Changing an antibody Fv against a GIY-YIG nuclease family protein

The target, a GIY-YIG nuclease family protein from Rhodanobacteraceae, possibly one domain of it: MDRARRKALIQAYKLAFPPMGIYAIRNLRSGRVLIEQSANTTGALNRQRTQLRLGLHRIRDLQRDWRELGEDAFAFEVLQAQEPRAEPTFDYTAEREALLQSWRERIPPGSKDSYL

The starting antibody Fv: VH: QVQLQQPGAELVRPGASVKLSCKASGYTFTKNSMNWFKQRPDQGLEWIGRIYPSSGVAHYNQKFKDKAILTVDRSSSTAYMQLSSLTSEDSAVYYCTRNPPGSEDGFGLDYWGQGTSVTVSS VL: DVVMTQTPLSLPVSLGDQASISCRSSQTLGKSWGSKFTHWYLQKPGQSPKLLIYKVSNRASGVPDRFSGSGSGTDFTLKISRVEAEDLGVYFCSQDLPVTVTFGGGTKLEIK

Here is the predicted structure of the unmutated complex.
Amino acid sequence: MDRARRKALIQAYKLAFPPMGIYAIRNLRSGRVLIEQSANTTGALNRQRTQLRLGLHRIRDLQRDWRELGEDAFAFEVLQAQEPRAEPTFDYTAEREALLQSWRERIPPGSKDSYL
Amino acid sequence: QVQLQQPGAELVRPGASVKLSCKASGYTFTKNSMNWFKQRPDQGLEWIGRIYPSSGVAHYNQKFKDKAILTVDRSSSTAYMQLSSLTSEDSAVYYCTRNPPGSEDGFGLDYWGQGTSVTVSS
Amino acid sequence: DVVMTQTPLSLPVSLGDQASISCRSSQTLGKSWGSKFTHWYLQKPGQSPKLLIYKVSNRASGVPDRFSGSGSGTDFTLKISRVEAEDLGVYFCSQDLPVTVTFGGGTKLEIK
């Protein structure tokens, strides 16, 4: 098996189990954070970063802080990845919503610690 | 006034199951998550798990995954914990306690039940 | 997994003394999360735990101002400026995370 094929198989394996869960964009200077859920956290984080880079992010305070502090002042991270379950009917959406509720109980929208 | 009401004591035999109740009043039951803890006299507080009454979703400490089942009855605003295959190691006080709703007025585990003393005895 | 390590395990005092209790968390979700999720509880003999300090330094309703909390990162401290008889009991620090709640082993505040 050549090196290119091995790389392709490893990449396909990683993509077969994309991280679902809770992700964040965290201002490393203030500690203020945007927390959201996604069935594809990698894709969601990429879209968030692209919107910020283009100056098109919908959250004005986050876009302002990004502009003032620069990209290196922010962490893009998966806070919690959902583990695969043996049950084929496991409701990942319900679990993800409960996890988001738990984060919002601790960092409420509208509070000084949240960009929401 | 927020209250979490638990029965005071349960006496059970080894190998049996018990279902502990936690009746909530004074707040909207479905807006707050509910937690369960185990405390033995010479040990600290062990988190068993948390349930979200709106969905019925529960998360468990891995240590208790095969011991405890968390459920809710939304119509009676009551949380339940079933403990199975009881041994002397399960003799403890069990507490229910809530996280407050997502607001700036409260954080942490702000209200606790009085606890249920479970005694596993032959 | 978060581990909360409290010191000391037992703290004998005379009434009127200052008391200081330390709590250290293991690393978890990120470097700045500890101050958002760290709380203190008091369990008096025969009672359930009661929230004392939330988010490091905020006193819960009805908690006297002789109690103060401080800390950042992984290191947190609870101080009682002048211990009264009603303050005796076991003090716990905790880290209340979305999927996991962890309590320290406790510090028993007792009379010499």

Antibody residues carry H: for the heavy chain or L: for the light, numbered sequentially along each chain; unprefixed residues are the target's. Nothing was measured in a lab: every structure and every effect described here was computed.

The site centred on a helix running through A94 to R106, flanked by strand residues such as R26, V33 and L79 and a loop bearing I107, P108 and D113. The heavy chain lay along the helix, while the light chain set aromatic rings against W103, an aspartate against R106 and lysines against D113. Each step was compared with the parent, meaning the best design up to that point.

Step 1. H:F107I, in CDR-H3, had a strongly negative predicted effect. The phenylalanine had rested against R106 and P108, and with isoleucine no reliable complex could be modelled. Isoleucine branches close to the backbone and may have fitted this loop poorly, but there were no new contacts to check that against.

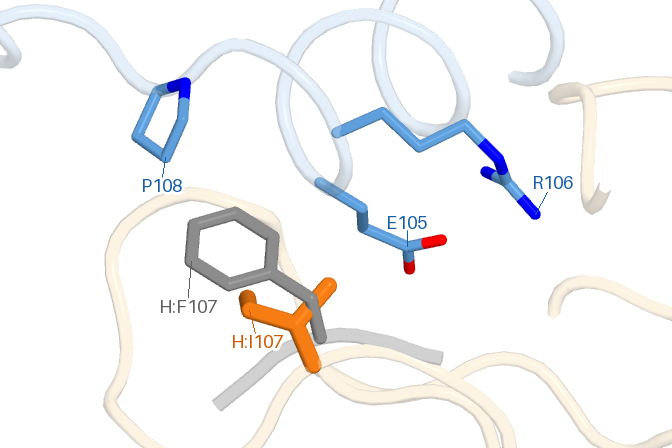
H:F107I laid onto the parent's pose near E105, R106 and P108, with the old side chain gray, the new one orange and target residues blue. These views use one predicted model apiece and draw its polar contacts as dashes; only those that persist from model to model count as bonds in the text.

Step 2. H:H59D in CDR-H2 and H:S103W in CDR-H3 were together heavily disfavored by the calculation. H:H59 had leaned on L99, and H:S103 had only grazed P108. The variant had no dependable pose. A charge beside a leucine or a bulky ring in a serine's place could each have been responsible.

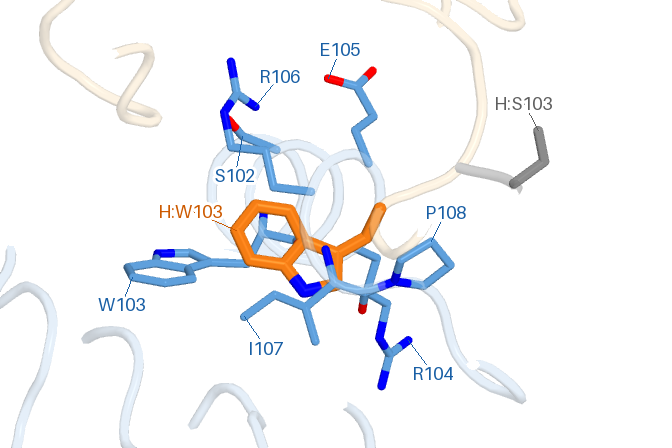
H:S103W laid onto the parent's pose beside target residues S102 through P108.

Step 3. For H:V57H in CDR-H2 with L:K36N in CDR-L1, the predicted effect was negative. The valine had nestled against A94, E95 and A98, whereas histidine merely brushed Q101 and E105. The lysine had lain along I107 and formed a salt bridge with D113; the shorter, neutral asparagine only skimmed R26. L:W33 also lost W103 and I107, although L:L97 gained a backbone hydrogen bond to R106. Both swaps gave up well-matched contacts, so either may have done the damage.

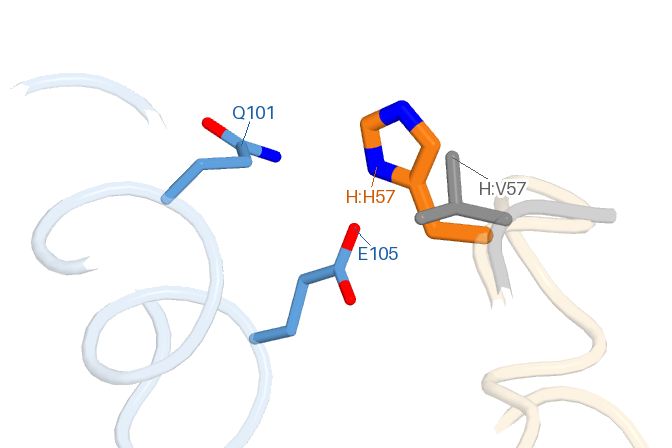
H:V57H near Q101 and E105, with the old binder laid onto the new pose.

Step 4. The calculation favored H:S103T with H:F107R, both in CDR-H3, and this variant became the parent. Serine's faint touch on P108 disappeared, as did phenylalanine's contacts with R106 and P108, and neither new residue engaged the target steadily. The contacts did not explain the gain, but they showed that the phenylalanine was dispensable in this combination.

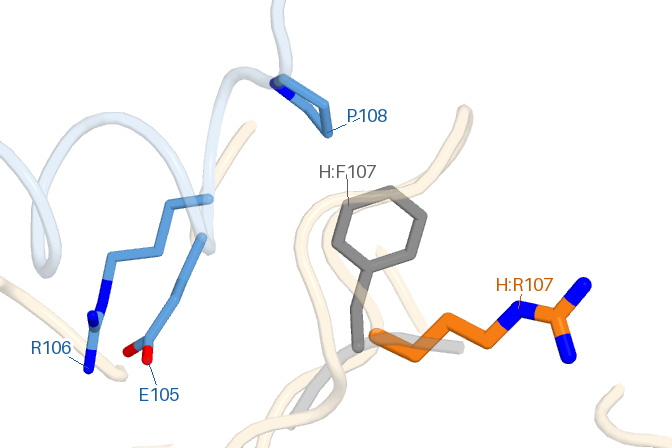
H:F107R with target residues E105, R106 and P108.

Step 5. H:Y52K, in CDR-H2, was strongly disfavored. The tyrosine had covered A98, Q101 and S102 on the helix, and the lysine variant could not be placed with confidence. A flexible, charged chain was probably a poor substitute for a flat ring on this uncharged patch.

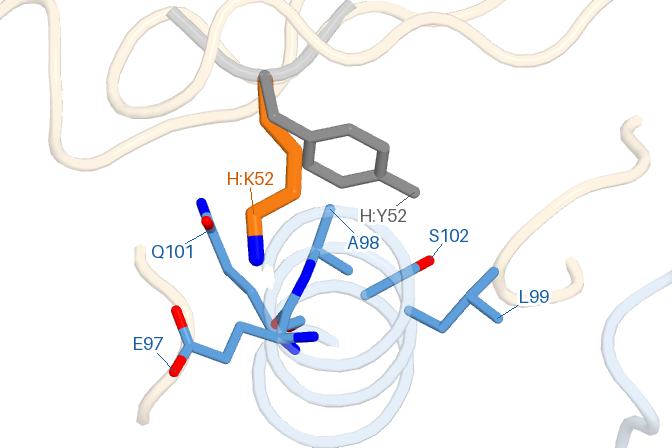
H:Y52K laid onto the parent's pose near A98, Q101 and S102.

Step 6. Combining H:T103S with L:D96E in CDR-L3 gave a large negative predicted effect. H:103 had no lasting target contact either way. L:D96 had held R106 by a salt bridge and a backbone hydrogen bond; glutamate kept the bridge and lay against the arginine, but lost the hydrogen bond. H:N99 lost its own hydrogen bond to R106 and L:V99 left Q80, while H:H59 gained A98. The longer acid may have disturbed the fit around R106, though it was not tested alone.

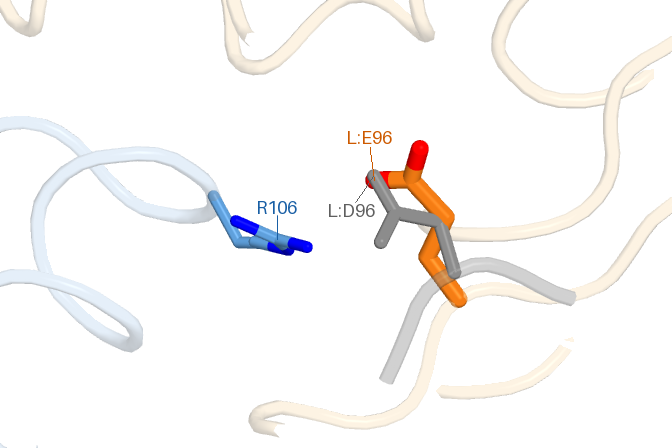
L:D96E with target residue R106.

Step 7. The predicted effect of H:G106E, in CDR-H3, was sharply negative. The glycine had been in marginal contact with E105, R106 and P108. Glutamate formed a salt bridge with R106, but the antibody sat in a different pose. Perhaps the original arrangement had no room for the side chain. A new salt bridge is not necessarily a gain when the rest of the interface moves.

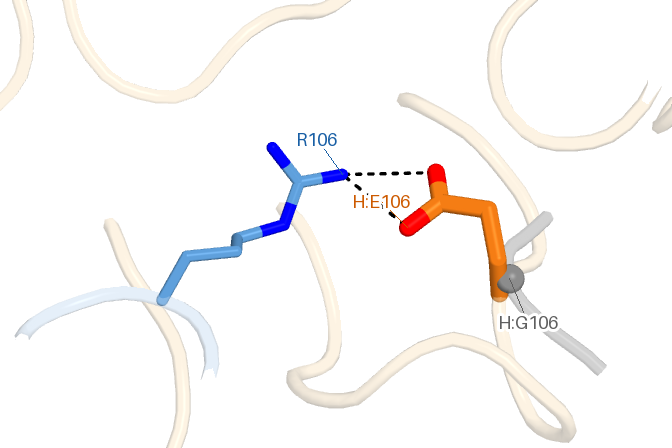
H:G106E and target residue R106, with the old binder laid onto the new pose.

Step 8. H:Y52H with H:T103S had a positive predicted effect, and both swaps passed into the new parent. Histidine covered A98, Q101 and S102 as tyrosine had, and also made hydrogen bonds to Q101, S102 and the backbone of A98. H:103, serine once more, remained without steady contact, and H:N99 lost its hydrogen bond to R106. A compact ring with polar nitrogens plausibly suited this partly polar helix face, although the pairing left its share of the gain unproven.

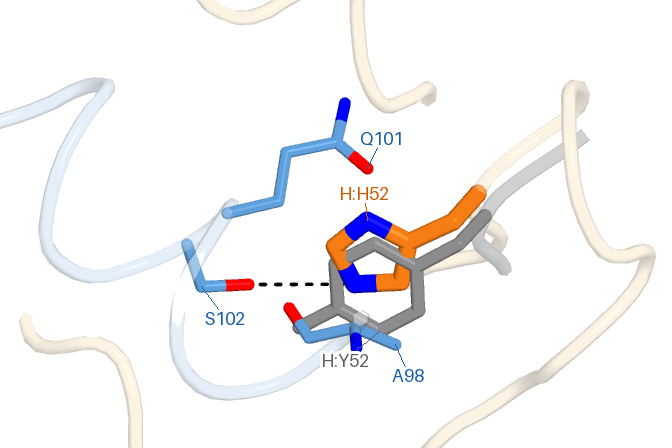
H:Y52H with target residues A98, Q101 and S102.

Step 9. H:G102W in CDR-H3 and L:G30V in CDR-L1 were jointly disfavored by a wide margin. H:G102 had passed lightly by R104, E105, P108 and P109, and L:G30 by R26. No trustworthy pose emerged. Replacing glycine adds bulk and restricts the backbone, which could have upset either loop.

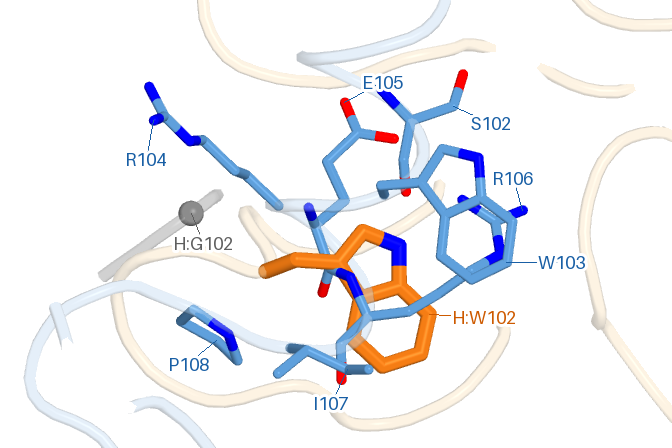
H:G102W laid onto the parent's pose beside target residues S102 through P108.

Step 10. H:S55H, in CDR-H2, produced a strongly negative predicted effect. The serine had scarcely met A98, yet with histidine the placement of the antibody became uncertain. The old contact explained little; the ring may have crowded the helix or its own loop.

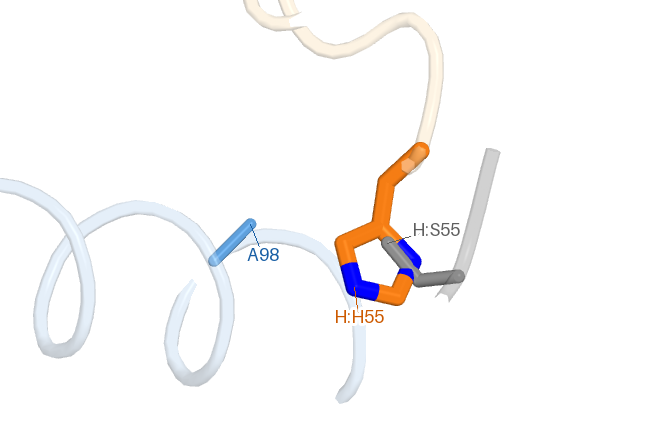
H:S55H with target residue A98.

Step 11. The calculation strongly disfavored H:H59Y with L:P98H in CDR-L3. Tyrosine kept the contact with L99, added A98 and hydrogen-bonded to the backbone of E95. However, where proline had fitted against S102, W103 and R106, histidine made only a backbone hydrogen bond to R106. The L:D96 salt bridge to R106 also broke. New contacts from L:K36 to D113 and from L:D96 and L:L97 to R106 did not compensate, nor did relief of the like-charge approach between H:R50 and R106. Disruption of CDR-L3 seemed the likelier cause, but neither swap was isolated.

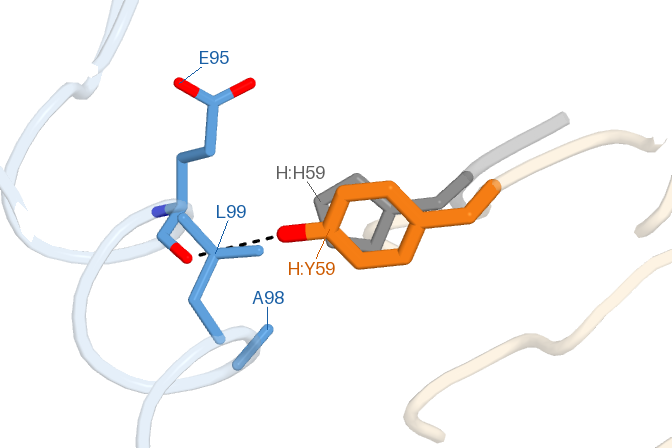
H:H59Y with target residues E95, A98 and L99.

Step 12. For H:G102S alone, the predicted effect was large and negative. In place of glycine's glancing contacts with R104, E105, P108 and P109, there was no reliable pose at all. Since even serine was not tolerated, this position probably needed glycine's small size or backbone freedom, which would also fit step 9.

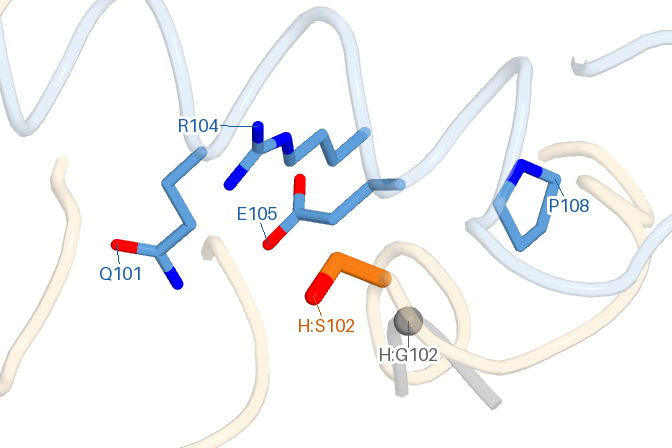
H:G102S laid onto the parent's pose near Q101, R104, E105 and P108.

Step 13. L:F37N, in CDR-L1, was heavily disfavored. The phenylalanine had pressed against W103, R106 and I107, and asparagine yielded no convincing complex. A small polar amide presumably could not replace a ring lying among aromatic, arginine and aliphatic side chains.

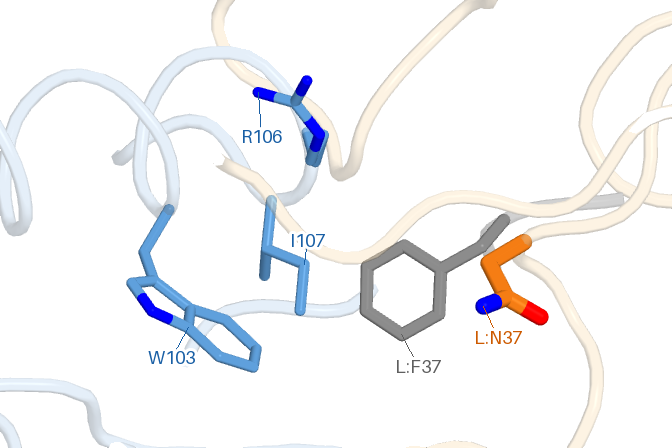
L:F37N laid onto the parent's pose near W103, R106 and I107.

Step 14. L:V99E, in CDR-L3, was favored by the calculation and carried into the parent. Valine and glutamate both rested against Q80, with no new hydrogen bond or salt bridge. A polar side chain may have been more comfortable beside glutamine, but the contacts offered no clear reason.

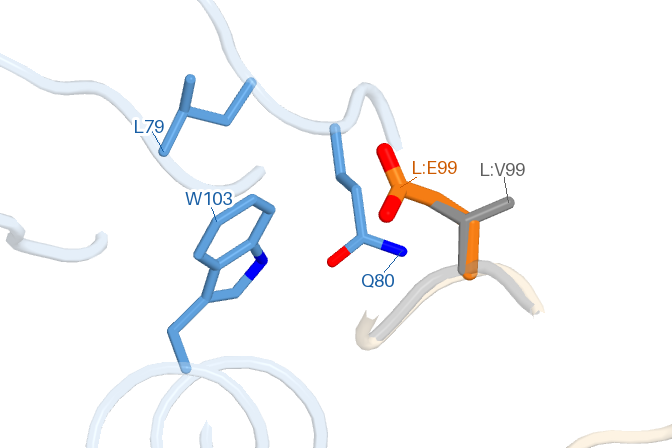
L:V99E with target residues L79, Q80 and W103.

Step 15. L:D96S with L:P98Q gave a strongly negative predicted effect. Serine preserved the backbone hydrogen bond to R106 but could not form the salt bridge. Glutamine hardly reached R106 and gave up proline's contacts with S102 and W103. Hydrogen bonds appeared from H:R50 to S102, H:N99 to E105 and L:E99 to Q80, but apparently could not offset the losses around R106.

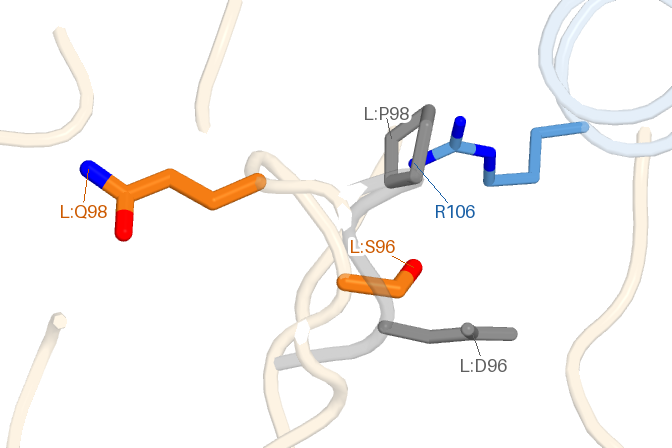
L:P98Q and L:D96S near R106, with the old binder laid onto the new pose.

The best design was the one from step 14, carrying H:Y52H, H:F107R and L:V99E. The calculation strongly favored it over the start, and its predicted interface was confident.

Its sequence: VH: QVQLQQPGAELVRPGASVKLSCKASGYTFTKNSMNWFKQRPDQGLEWIGRIHPSSGVAHYNQKFKDKAILTVDRSSSTAYMQLSSLTSEDSAVYYCTRNPPGSEDGRGLDYWGQGTSVTVSS VL: DVVMTQTPLSLPVSLGDQASISCRSSQTLGKSWGSKFTHWYLQKPGQSPKLLIYKVSNRASGVPDRFSGSGSGTDFTLKISRVEAEDLGVYFCSQDLPETVTFGGGTKLEIK

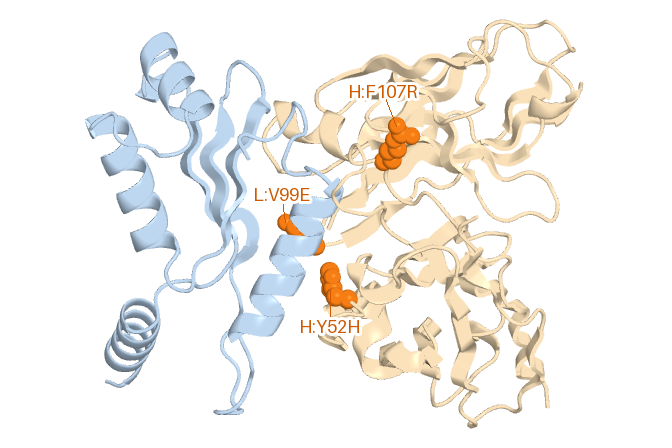
The whole final complex, with the target pale blue, the binder pale orange and side chains that differ from the start as orange spheres.

Against this target, the predictions favored an aromatic ring at L:37 against W103, R106 and I107, alongside L:W33. They favored aspartate at L:96 to hold R106 and proline at L:98 against S102 and W103, though these were only ever changed in paired swaps. Along the helix, the best design used a hydrogen-bonding ring at H:52, a small hydrophobic residue at H:57 and H:S33 bonded to E105. At the edges, lysines L:K36 and L:K55 met D113, and glutamate was preferred to valine beside Q80.

The predictions argued against lysine at H:52, isoleucine at H:107, and added bulk at H:S55, H:G102 or H:G106, where faint contact did not mean free space. They also disfavored variants that gained polar contacts while shifting the pose or loosening the light chain's fit around W103 and R106.